# Reviewing an antibody Fv against a Duncaniella glycosyltransferase

A loop glutamate, met by two antibody arginines, marks this site on a glycosyltransferase from Duncaniella. The site also takes in the target's N-terminus, a strand edge and a helix face.

Target: MQPLFSIITVTYNAEDVLPATLKSIKEQTCHLYELIIIDGKSSDATVKIVQDANINNTEIVSEKDRGIYDAMNKGIQKAEGKWIC

Starting Fv: VH: QVQLPESGPRLVKPSETLSLTCSVSGEYISFAGYYWTWIRQHPGKGLEWIGNINRRGSTNYSPSLKTRLTISIDTSKNQFYLRLNSATAADTAVYYCARARSRIRVGNRSALSFDVWGQGTTVTVSS VL: DIVMTQSPLSLPVTPGEPASISCRSSQSLVHSEGYTFLDWYLQKPGQSPQLLIYLGSNRASGVPDRFSGSGSGTYFTLKISRVEAEDVGVYYCMQSIQRTPTFGQGTKVEIK

Folding the sequences together gives this model.
């Protein structure tokens, strides 16, 4: 019923590193997670990589942010998991 | 495999309430990223969006139906519901529940895609 | 509400040939950040609709690459590079840029 984990991932022009992160998430043996992507209005393939990964229970927000602190706060407000990662 | 079977009475008398249940299986409606949606299709016509509800209970309703429409959610039963009051023959249709995946949210708008659909249930409003 | 107008409404096709369906919207479907809030759906005979294309041009999972979406602003096109028999049905465009999504009236594709 409640997600066990809310995974918050902050991205900005992360096309080089994001595929490995998403692969690690998809390979978790526990599937009781939700994924919250807070993207700082990337201009590279970052958003498309998330779309193509097709991970269920994922919310993607793309807008300018005022740095990593601002992005994390946006993600925390959306999370419903028992644990936030 | 995510499934969204619709259930409820197939015959509704005029002036009565049309009531349907969508029972979600293969995933939890309490998780992020989705709007739980009702869509209908009148005989020989196209698709008409009715309304949606998110996991927190926030709803959006078609303006043409808003005064008669209630959508609710029960995350403990993994179900969401349609109630349409004061039914008329114009409400005769195939009713679908659908999962709207939020593809991306920009500003106050989410691009929504109906990526999973129920099989549909025919409701006839007739004396 | 945004009005979505499809053309043609009926499209007889020959297998192996290309097909093209257009969709016009009464307002722009491109958000100020550049994303296109336009989907395409196929309803095969006797079936529920299925998603084909999202965000204007992205194929949904499992959709063959003979399907492609393009366009911008208020004019959008779905193309099938080589029609197959299983492609028959009614095609719908849909906008979600407003809080109330709306569908086009449908284009019935059938084998000639």
């Amino acid at each position: 019923m409640q997600p066990l984990f809310s995974i918050i991932t902050v991205t900005y022009n992360a096309e080089d590193v994001l595929p490995a992160t998403l692969k690690s998430i998809k390979e978790q043996t526990c599937h009781l997670y939700e994924l919250i992507i807070i993207d700082g209005k990337s201009s590279d393939a970052t958003v498309k990589i998330v779309q193509d990964a097709n991970i269920n229970n994922t919310e993607i927000v793309s807008e300018k942010d005022r740095g990593i602190y601002d992005a994390m706060n946006k993600g925390i407000q959306k999370a419903e998991g028992k644990w936030i990662c | 495999q995510v499934q969204l079977p619709e259930s409820g009475p197939r015959l509704v008398k005029p002036s009565e309430t049309l009531s349907l249940t969508c029972s979600v299986s293969g995933e939890y409606i309490s998780f992020a990223g989705y709007y739980w949606t009702w869509i209908r299709q009148h005989p020989g016509k196209g698709l008409e969006w009715i309304g949606n509800i998110n996991r927190r209970g926030s709803t959006n309703y078609s303006p043409s139906l808003k005064t008669r429409l209630t959508i609710s959610i029960d995350t403990s039963k993994n179900q969401f519901y349609l109630r349409l009051n004061s039914a008329t023959a114009a409400d005769t249709a195939v009713y679908y529940c659908a999962r709207a995946r939020s593809r991306i949210r920009v500003g106050n708008r989410s691009a929504l895609s109906f990526d999973v659909w129920g099989q549909g249930t025919t409701v006839t409003v007739s004396s | 509400d945004i009005v979505m107008t499809q053309s043609p409404l009926s499209l007889p096709v020959t297998p192996g040939e290309p097909a093209s369906i257009s969709c016009r919207s009464s307002q722009s479907l491109v958000h100020s950040e550049g994303y296109t809030f336009l989907d395409w759906y196929l309803q095969k005979p006797g079936q529920s609709p299925q998603l084909l294309i999202y965000l204007g041009s992205n194929r949904a999972s499992g959709v063959p690459d003979r399907f492609s979406g393009s366009g911008s602003g208020t004019y959008f096109t779905l193309k099938i590079s080589r029609v197959e028999a299983e492609d028959v049905g009614v095609y719908y465009c849909m906008q979600s840029i407003q809080r109330t999504p709306t569908f086009g009236q449908g284009t019935k594709v059938e084998i000639k």

All structures and effects on binding here come from computation, not experiment. Numbering is sequential along each chain; antibody residues are marked heavy or light, and unmarked residues are the target's. The template is the best design so far.

## Heavy R55H + heavy R56K + light Y35T

In CDR-H2, heavy Arg55 and heavy Arg56 form salt bridges with Glu34 and Glu80 respectively, while light Tyr35 rests on Val47. Against the template, the variant is predicted to bind far worse. No reliable pose emerges, so contacts cannot explain why.

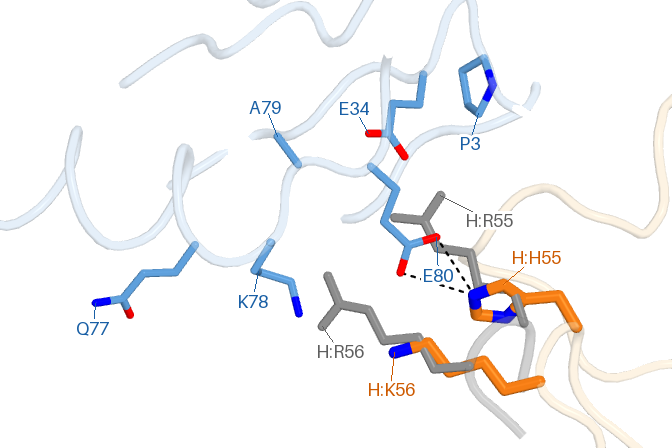
Heavy R55H + heavy R56K, old side chains gray and new orange, with target residues including Glu34, Lys78 and Glu80 in blue. Here and below, any dashes link polar atoms that lie close in one sampled model; only those that persist from model to model count as bonds in the text.

## Heavy R56L + heavy I104V + light Y54F

Heavy Arg56 also hydrogen-bonds to the Gln77 and Lys78 backbone. Heavy Ile104 lies against Val47, Ile60 and Ser62, and light Tyr54 against Gln51. With these substitutions, binding is expected to fall sharply. The pose is uncertain, though losing the salt bridge may contribute.

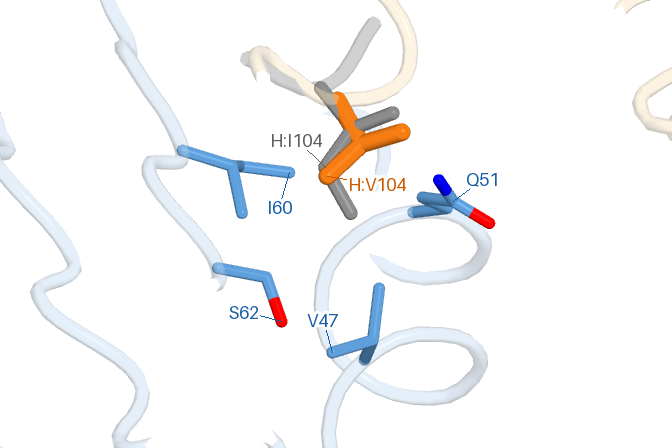
Heavy I104V with Val47, Gln51, Ile60 and Ser62.

## Heavy R105T + heavy V106I + light E33H

In CDR-H3, heavy Arg105 pairs backbones with Ile60 and Ser62, its charge near Lys78. Heavy Val106 contacts Ser62, and light Glu33 forms a salt bridge with Lys41. The predicted outcome is a gain of affinity, and this becomes the template.

Heavy Thr105 keeps the pairing without crowding two positive charges. That relief plausibly outweighs the lost Lys41 salt bridge and looser packing at heavy Ile104 and heavy Ile106, though no substitution is isolated.

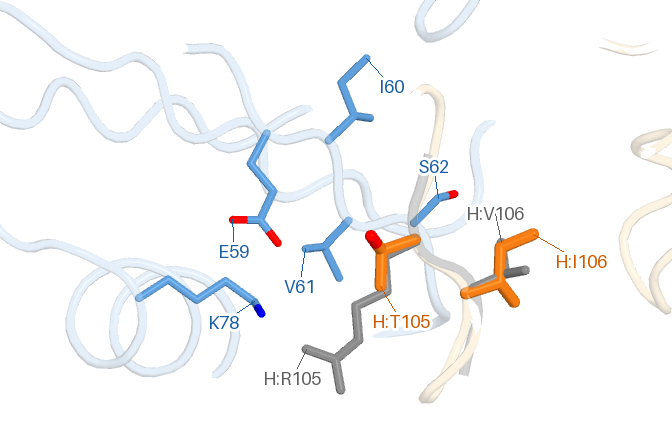
Heavy R105T + heavy V106I with Ile60, Val61, Ser62 and Lys78.

## Heavy Y28F + heavy F31G + heavy T105R

In CDR-H1, heavy Tyr28 contacts Met1 and Leu32, and heavy Phe31 covers Pro3, Leu32, Tyr33 and Asn57. Heavy Thr105 follows the strand. Modelled binding is worse than the template's. Heavy Phe28 adds Gln2 and Pro3 contacts, but glycine gives up a ring's packing and arginine again approaches Lys78, both likely costs.

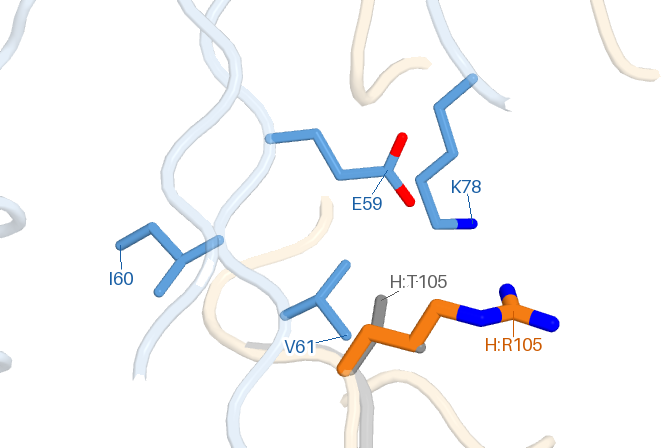
Heavy T105R with Glu59, Ile60, Val61 and Lys78.

## Light Y35W

Light Tyr35, in CDR-L1, now only grazes Val47. Once it becomes tryptophan, binding is expected to increase, and the substitution is kept. The larger ring lies across Val47 and Gln51, probably covering the helix better. Heavy Ile104 also regains Val47, and the heavy Gly107 backbone hydrogen-bonds to Glu63.

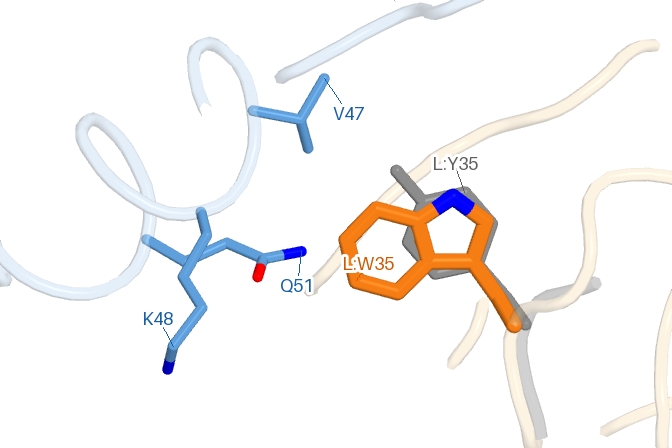
Light Y35W with Val47, Lys48 and Gln51.

## Heavy R56Q + heavy R99H + heavy T105F

Heavy Arg56 holds Glu80, heavy Arg99 brushes Asn56, and heavy Thr105 lies on Val61. The prediction is a large loss of affinity. Glutamine hydrogen-bonds to Glu80 but loses the salt bridge and backbone bonds, histidine makes no lasting contact, and phenylalanine preserves the strand pairing. The Glu63 bond also disappears, so the cost may be shared.

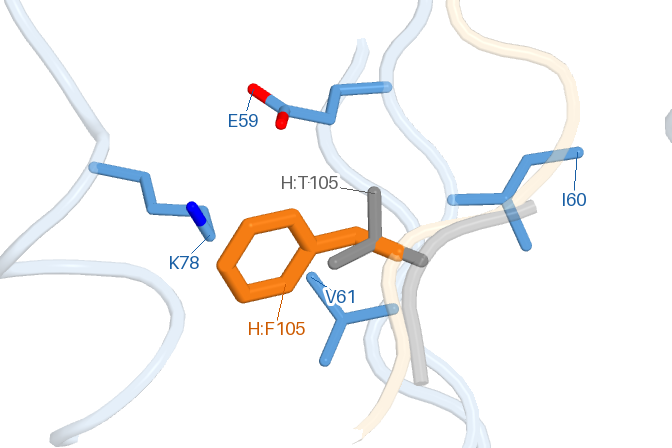
Heavy T105F with Glu59, Ile60, Val61 and Lys78.

## Heavy Y28E

Heavy Tyr28 sits against Met1 and Leu32. Glutamate here is predicted to bind far worse. It hydrogen-bonds to the Met1 backbone, but the ring's packing goes, and heavy Phe31 loses Pro3, Leu32 and Tyr33. A charge seems to unsettle this hydrophobic cluster.

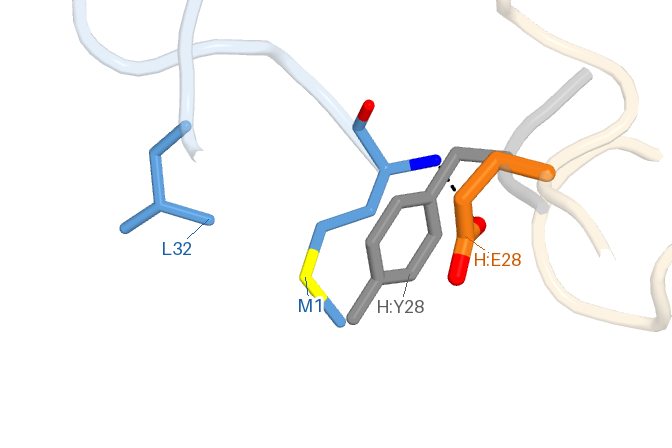
Heavy Y28E with Met1 and Leu32.

## Heavy N54D

Heavy Asn54, in CDR-H2, makes no stable target contact. With aspartate, binding is expected to stay about level, and the template stands. The new side chain is equally unengaged, which probably explains the tolerance.

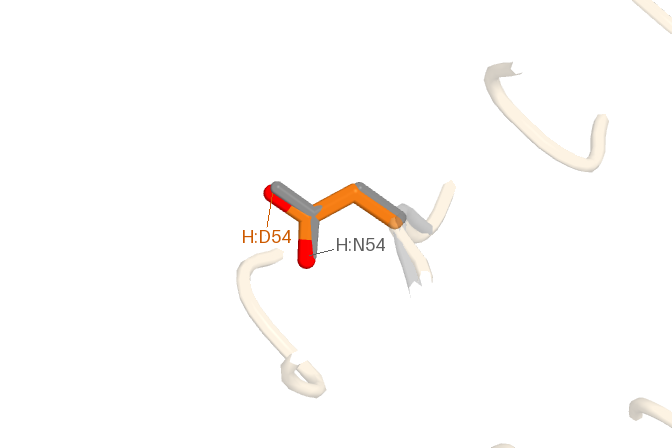
Heavy N54D, with no target residue close enough to draw.

## Heavy F31M + heavy R55Y + heavy T105D

Heavy Phe31 covers the Leu32 patch, heavy Arg55 pairs with Glu34, and heavy Thr105 lines the strand. The computed outcome is a large loss of affinity. No dependable pose shows which of these regions is responsible.

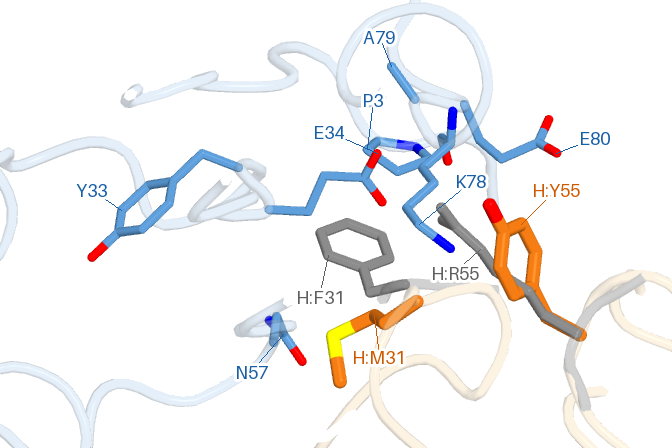
Heavy F31M + heavy R55Y, laid onto the template's pose, with Pro3, Tyr33, Glu34 and Glu80.

## Heavy R101L

Heavy Arg101, in CDR-H3, hydrogen-bonds to Asn56 and the Ile55 backbone. Predicted binding with leucine is far worse than the template's. Leucine makes no steady contact, probably because its side chain offers this polar loop no hydrogen-bond donor.

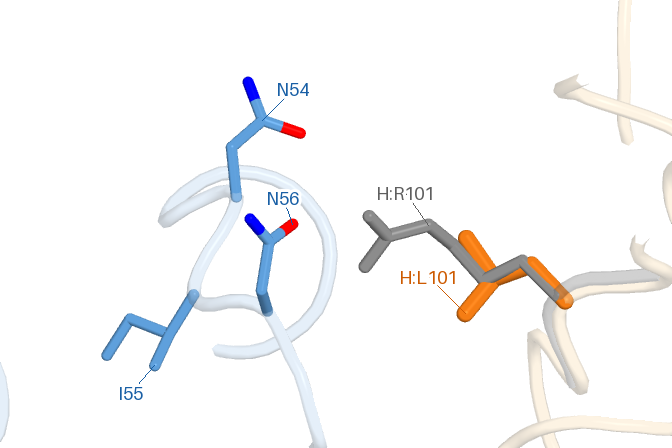
Heavy R101L with Asn54, Ile55 and Asn56.

## Heavy N108D + light L29V + light P101L

These positions, in CDR-H3, CDR-L1 and CDR-L3, have no persistent target contact. With all three substituted, binding is expected to increase, and the variant becomes the template. The new residues are also unengaged, so contacts do not explain the gain; an effect on loop shape is possible.

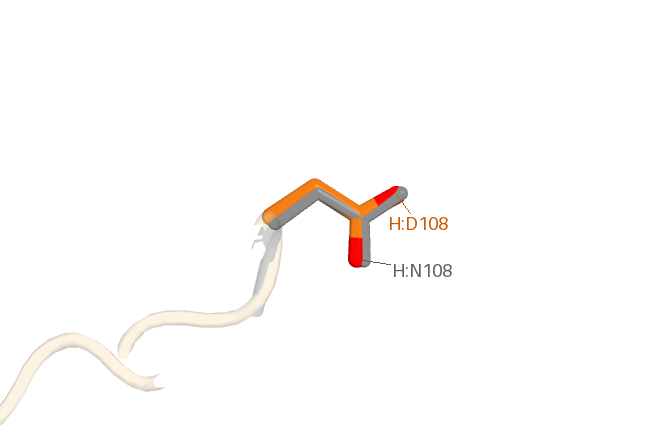
Heavy N108D, with no target residue near enough to show.

## Heavy F31G + heavy T105R + light W35Y

Heavy Phe31 now also reaches Gln2, heavy Thr105 hydrogen-bonds to Glu59, and light Trp35 spans Val47 and Gln51. A large loss of affinity is predicted. Glycine merely skims Asn57, arginine loses Glu59 and nears Lys78, and tyrosine gives up Gln51. Each plausibly contributes.

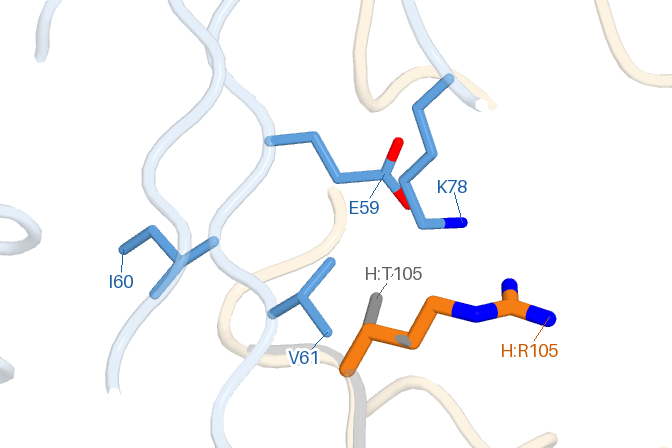
Heavy T105R with Glu59, Ile60, Val61 and Lys78.

## Heavy Y28F + heavy R56Y + heavy S102Y

Heavy Tyr28 contacts Met1, heavy Arg56 holds Glu80, and heavy Ser102 lightly touches Thr58 and Glu59. Relative to the template, modelled binding is far worse. Without a convincing pose, lost charge pairing and crowding by the tyrosines remain guesses.

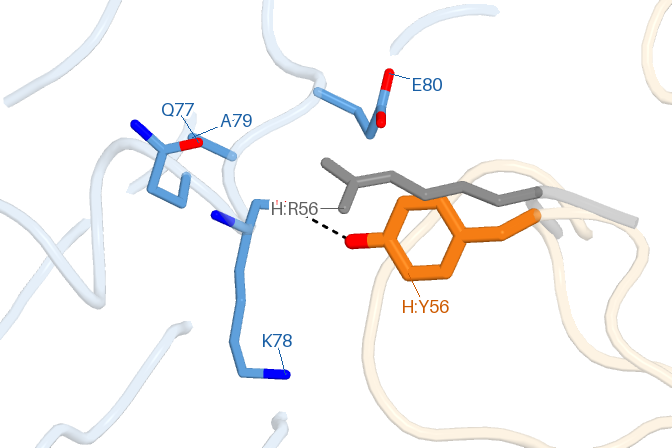
Heavy R56Y with Gln77, Lys78, Ala79 and Glu80.

## Heavy E27Y + heavy R101T + heavy G107N

Heavy Glu27 grazes Asn57, heavy Arg101 bonds to Ile55 and Asn56, and heavy Gly107 to Glu63. In this variant, binding is expected to drop steeply. Tyrosine gains packing and a hydrogen bond with Asn57, and asparagine keeps the Glu63 bond, but threonine disengages. Given heavy R101L, the missing arginine is the likeliest cause.

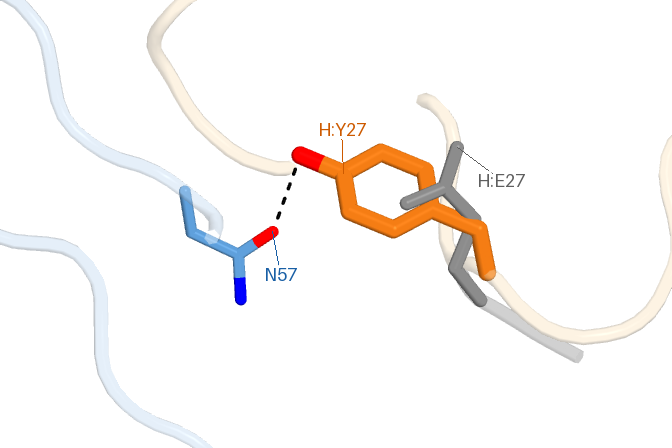
Heavy E27Y with Asn57.

## Heavy I104F

Heavy Ile104 rests on Ser62 in the current template. The predicted outcome for phenylalanine is a large loss of affinity. The complex has no trustworthy pose; perhaps the rigid ring cannot fit between helix and strand.

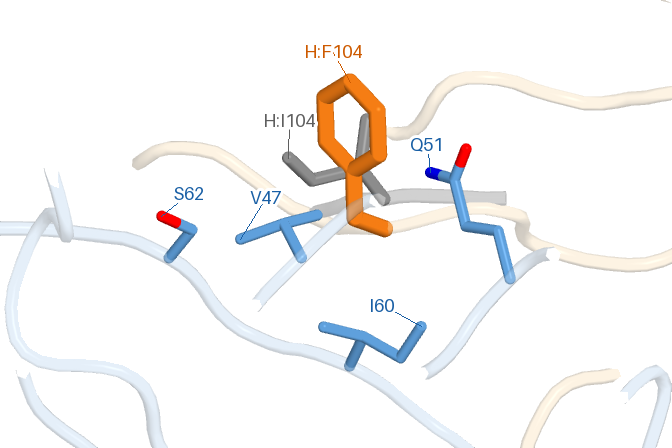
Heavy I104F with Val47, Gln51, Ile60 and Ser62.

## Heavy R103V + heavy I104L + light L55I

The heavy Arg103 backbone bonds to Gln51, which light Leu55 brushes, and heavy Ile104 meets Ser62. Computed binding is worse than the template's. Valine keeps the backbone bond, but heavy Leu104 touches its neighbours only faintly, light Trp35 loses Gln51, and light Asn58 loses Lys48. Looser seating on the helix may be responsible.

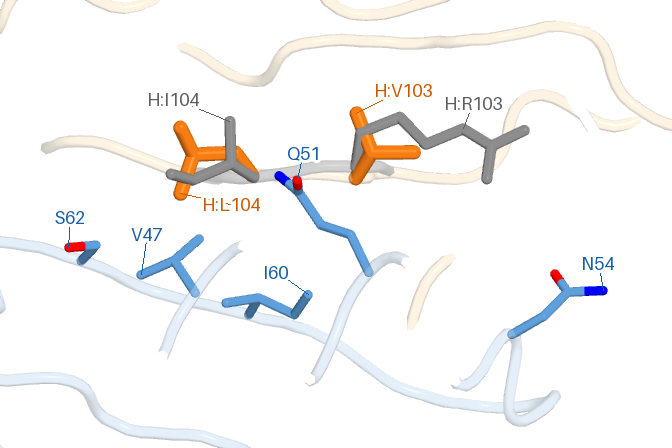
Heavy R103V + heavy I104L with Val47, Gln51, Ile60 and Ser62.

## Heavy R56W

Heavy Arg56 combines its Glu80 salt bridge with bonds to the Gln77 and Lys78 backbone. Once tryptophan replaces it, binding is expected to decrease. The indole still lies on Lys78 and hydrogen-bonds to Glu80, suggesting that the charge and backbone bonds are what is missed.

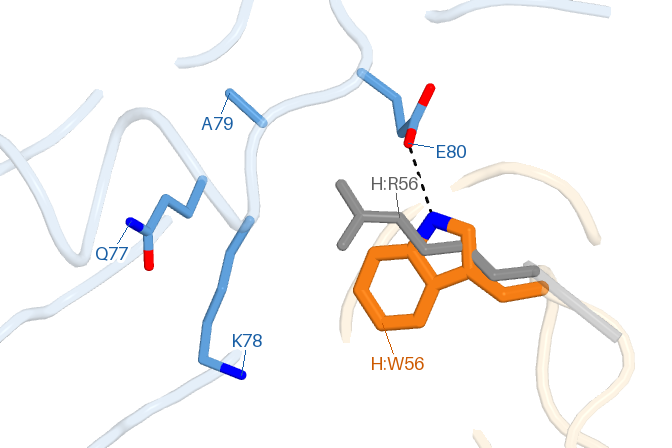
Heavy R56W with Gln77, Lys78, Ala79 and Glu80.

## Heavy R56G

Glycine removes the same side chain from Gln77, Lys78 and Glu80. The prediction is a loss of affinity. The position no longer engages the target, although heavy Arg55 picks up a salt bridge to Glu80, which may cushion the loss.

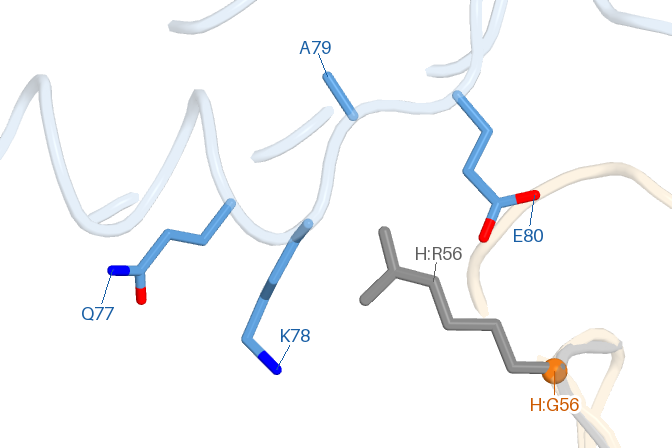
Heavy R56G with Gln77, Lys78, Ala79 and Glu80.

## Heavy R105T + V106I + N108D with light L29V + E33H + Y35W + P101L

The best design overall carries these substitutions. It has a confidently modelled interface and is predicted to bind far better than the starting Fv.

Final Fv: VH: QVQLPESGPRLVKPSETLSLTCSVSGEYISFAGYYWTWIRQHPGKGLEWIGNINRRGSTNYSPSLKTRLTISIDTSKNQFYLRLNSATAADTAVYYCARARSRITIGDRSALSFDVWGQGTTVTVSS VL: DIVMTQSPLSLPVTPGEPASISCRSSQSVVHSHGWTFLDWYLQKPGQSPQLLIYLGSNRASGVPDRFSGSGSGTYFTLKISRVEAEDVGVYYCMQSIQRTLTFGQGTKVEIK

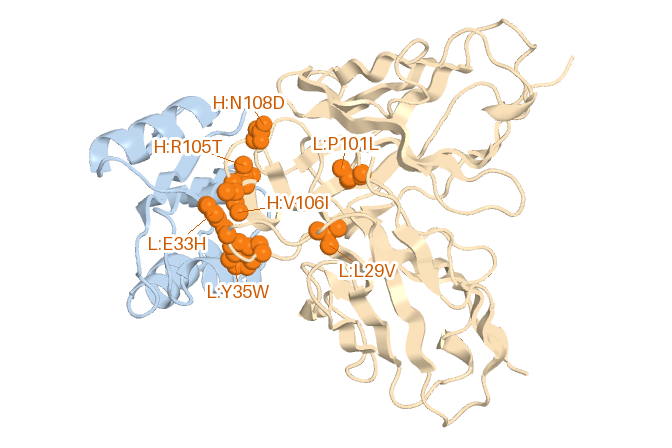
The final complex, target pale blue and Fv pale orange, with side chains that differ from the start as orange spheres.

## What this target wants

The predictions favor aromatic rings at heavy 28 and 31 over the hydrophobic patch by the N-terminus, and tryptophan at light 35 across Val47 and Gln51, the only gain traced to a single substitution. They favor arginine at heavy 101 for the Asn56 loop and at heavy 56 for Glu80. Heavy Arg55 probably matters for Glu34, although it is never changed alone.

Along the strand edge, they favor backbone pairing with Ile60 and Ser62, isoleucine at heavy 104 and, on evidence from combined substitutions, a small neutral threonine at heavy 105.

They disfavor glutamate at heavy 28, phenylalanine at heavy 104 and replacing either heavy Arg56 or heavy Arg101. Less certainly, they also disfavor glycine at heavy 31 and a positive charge at heavy 105, beside Lys78.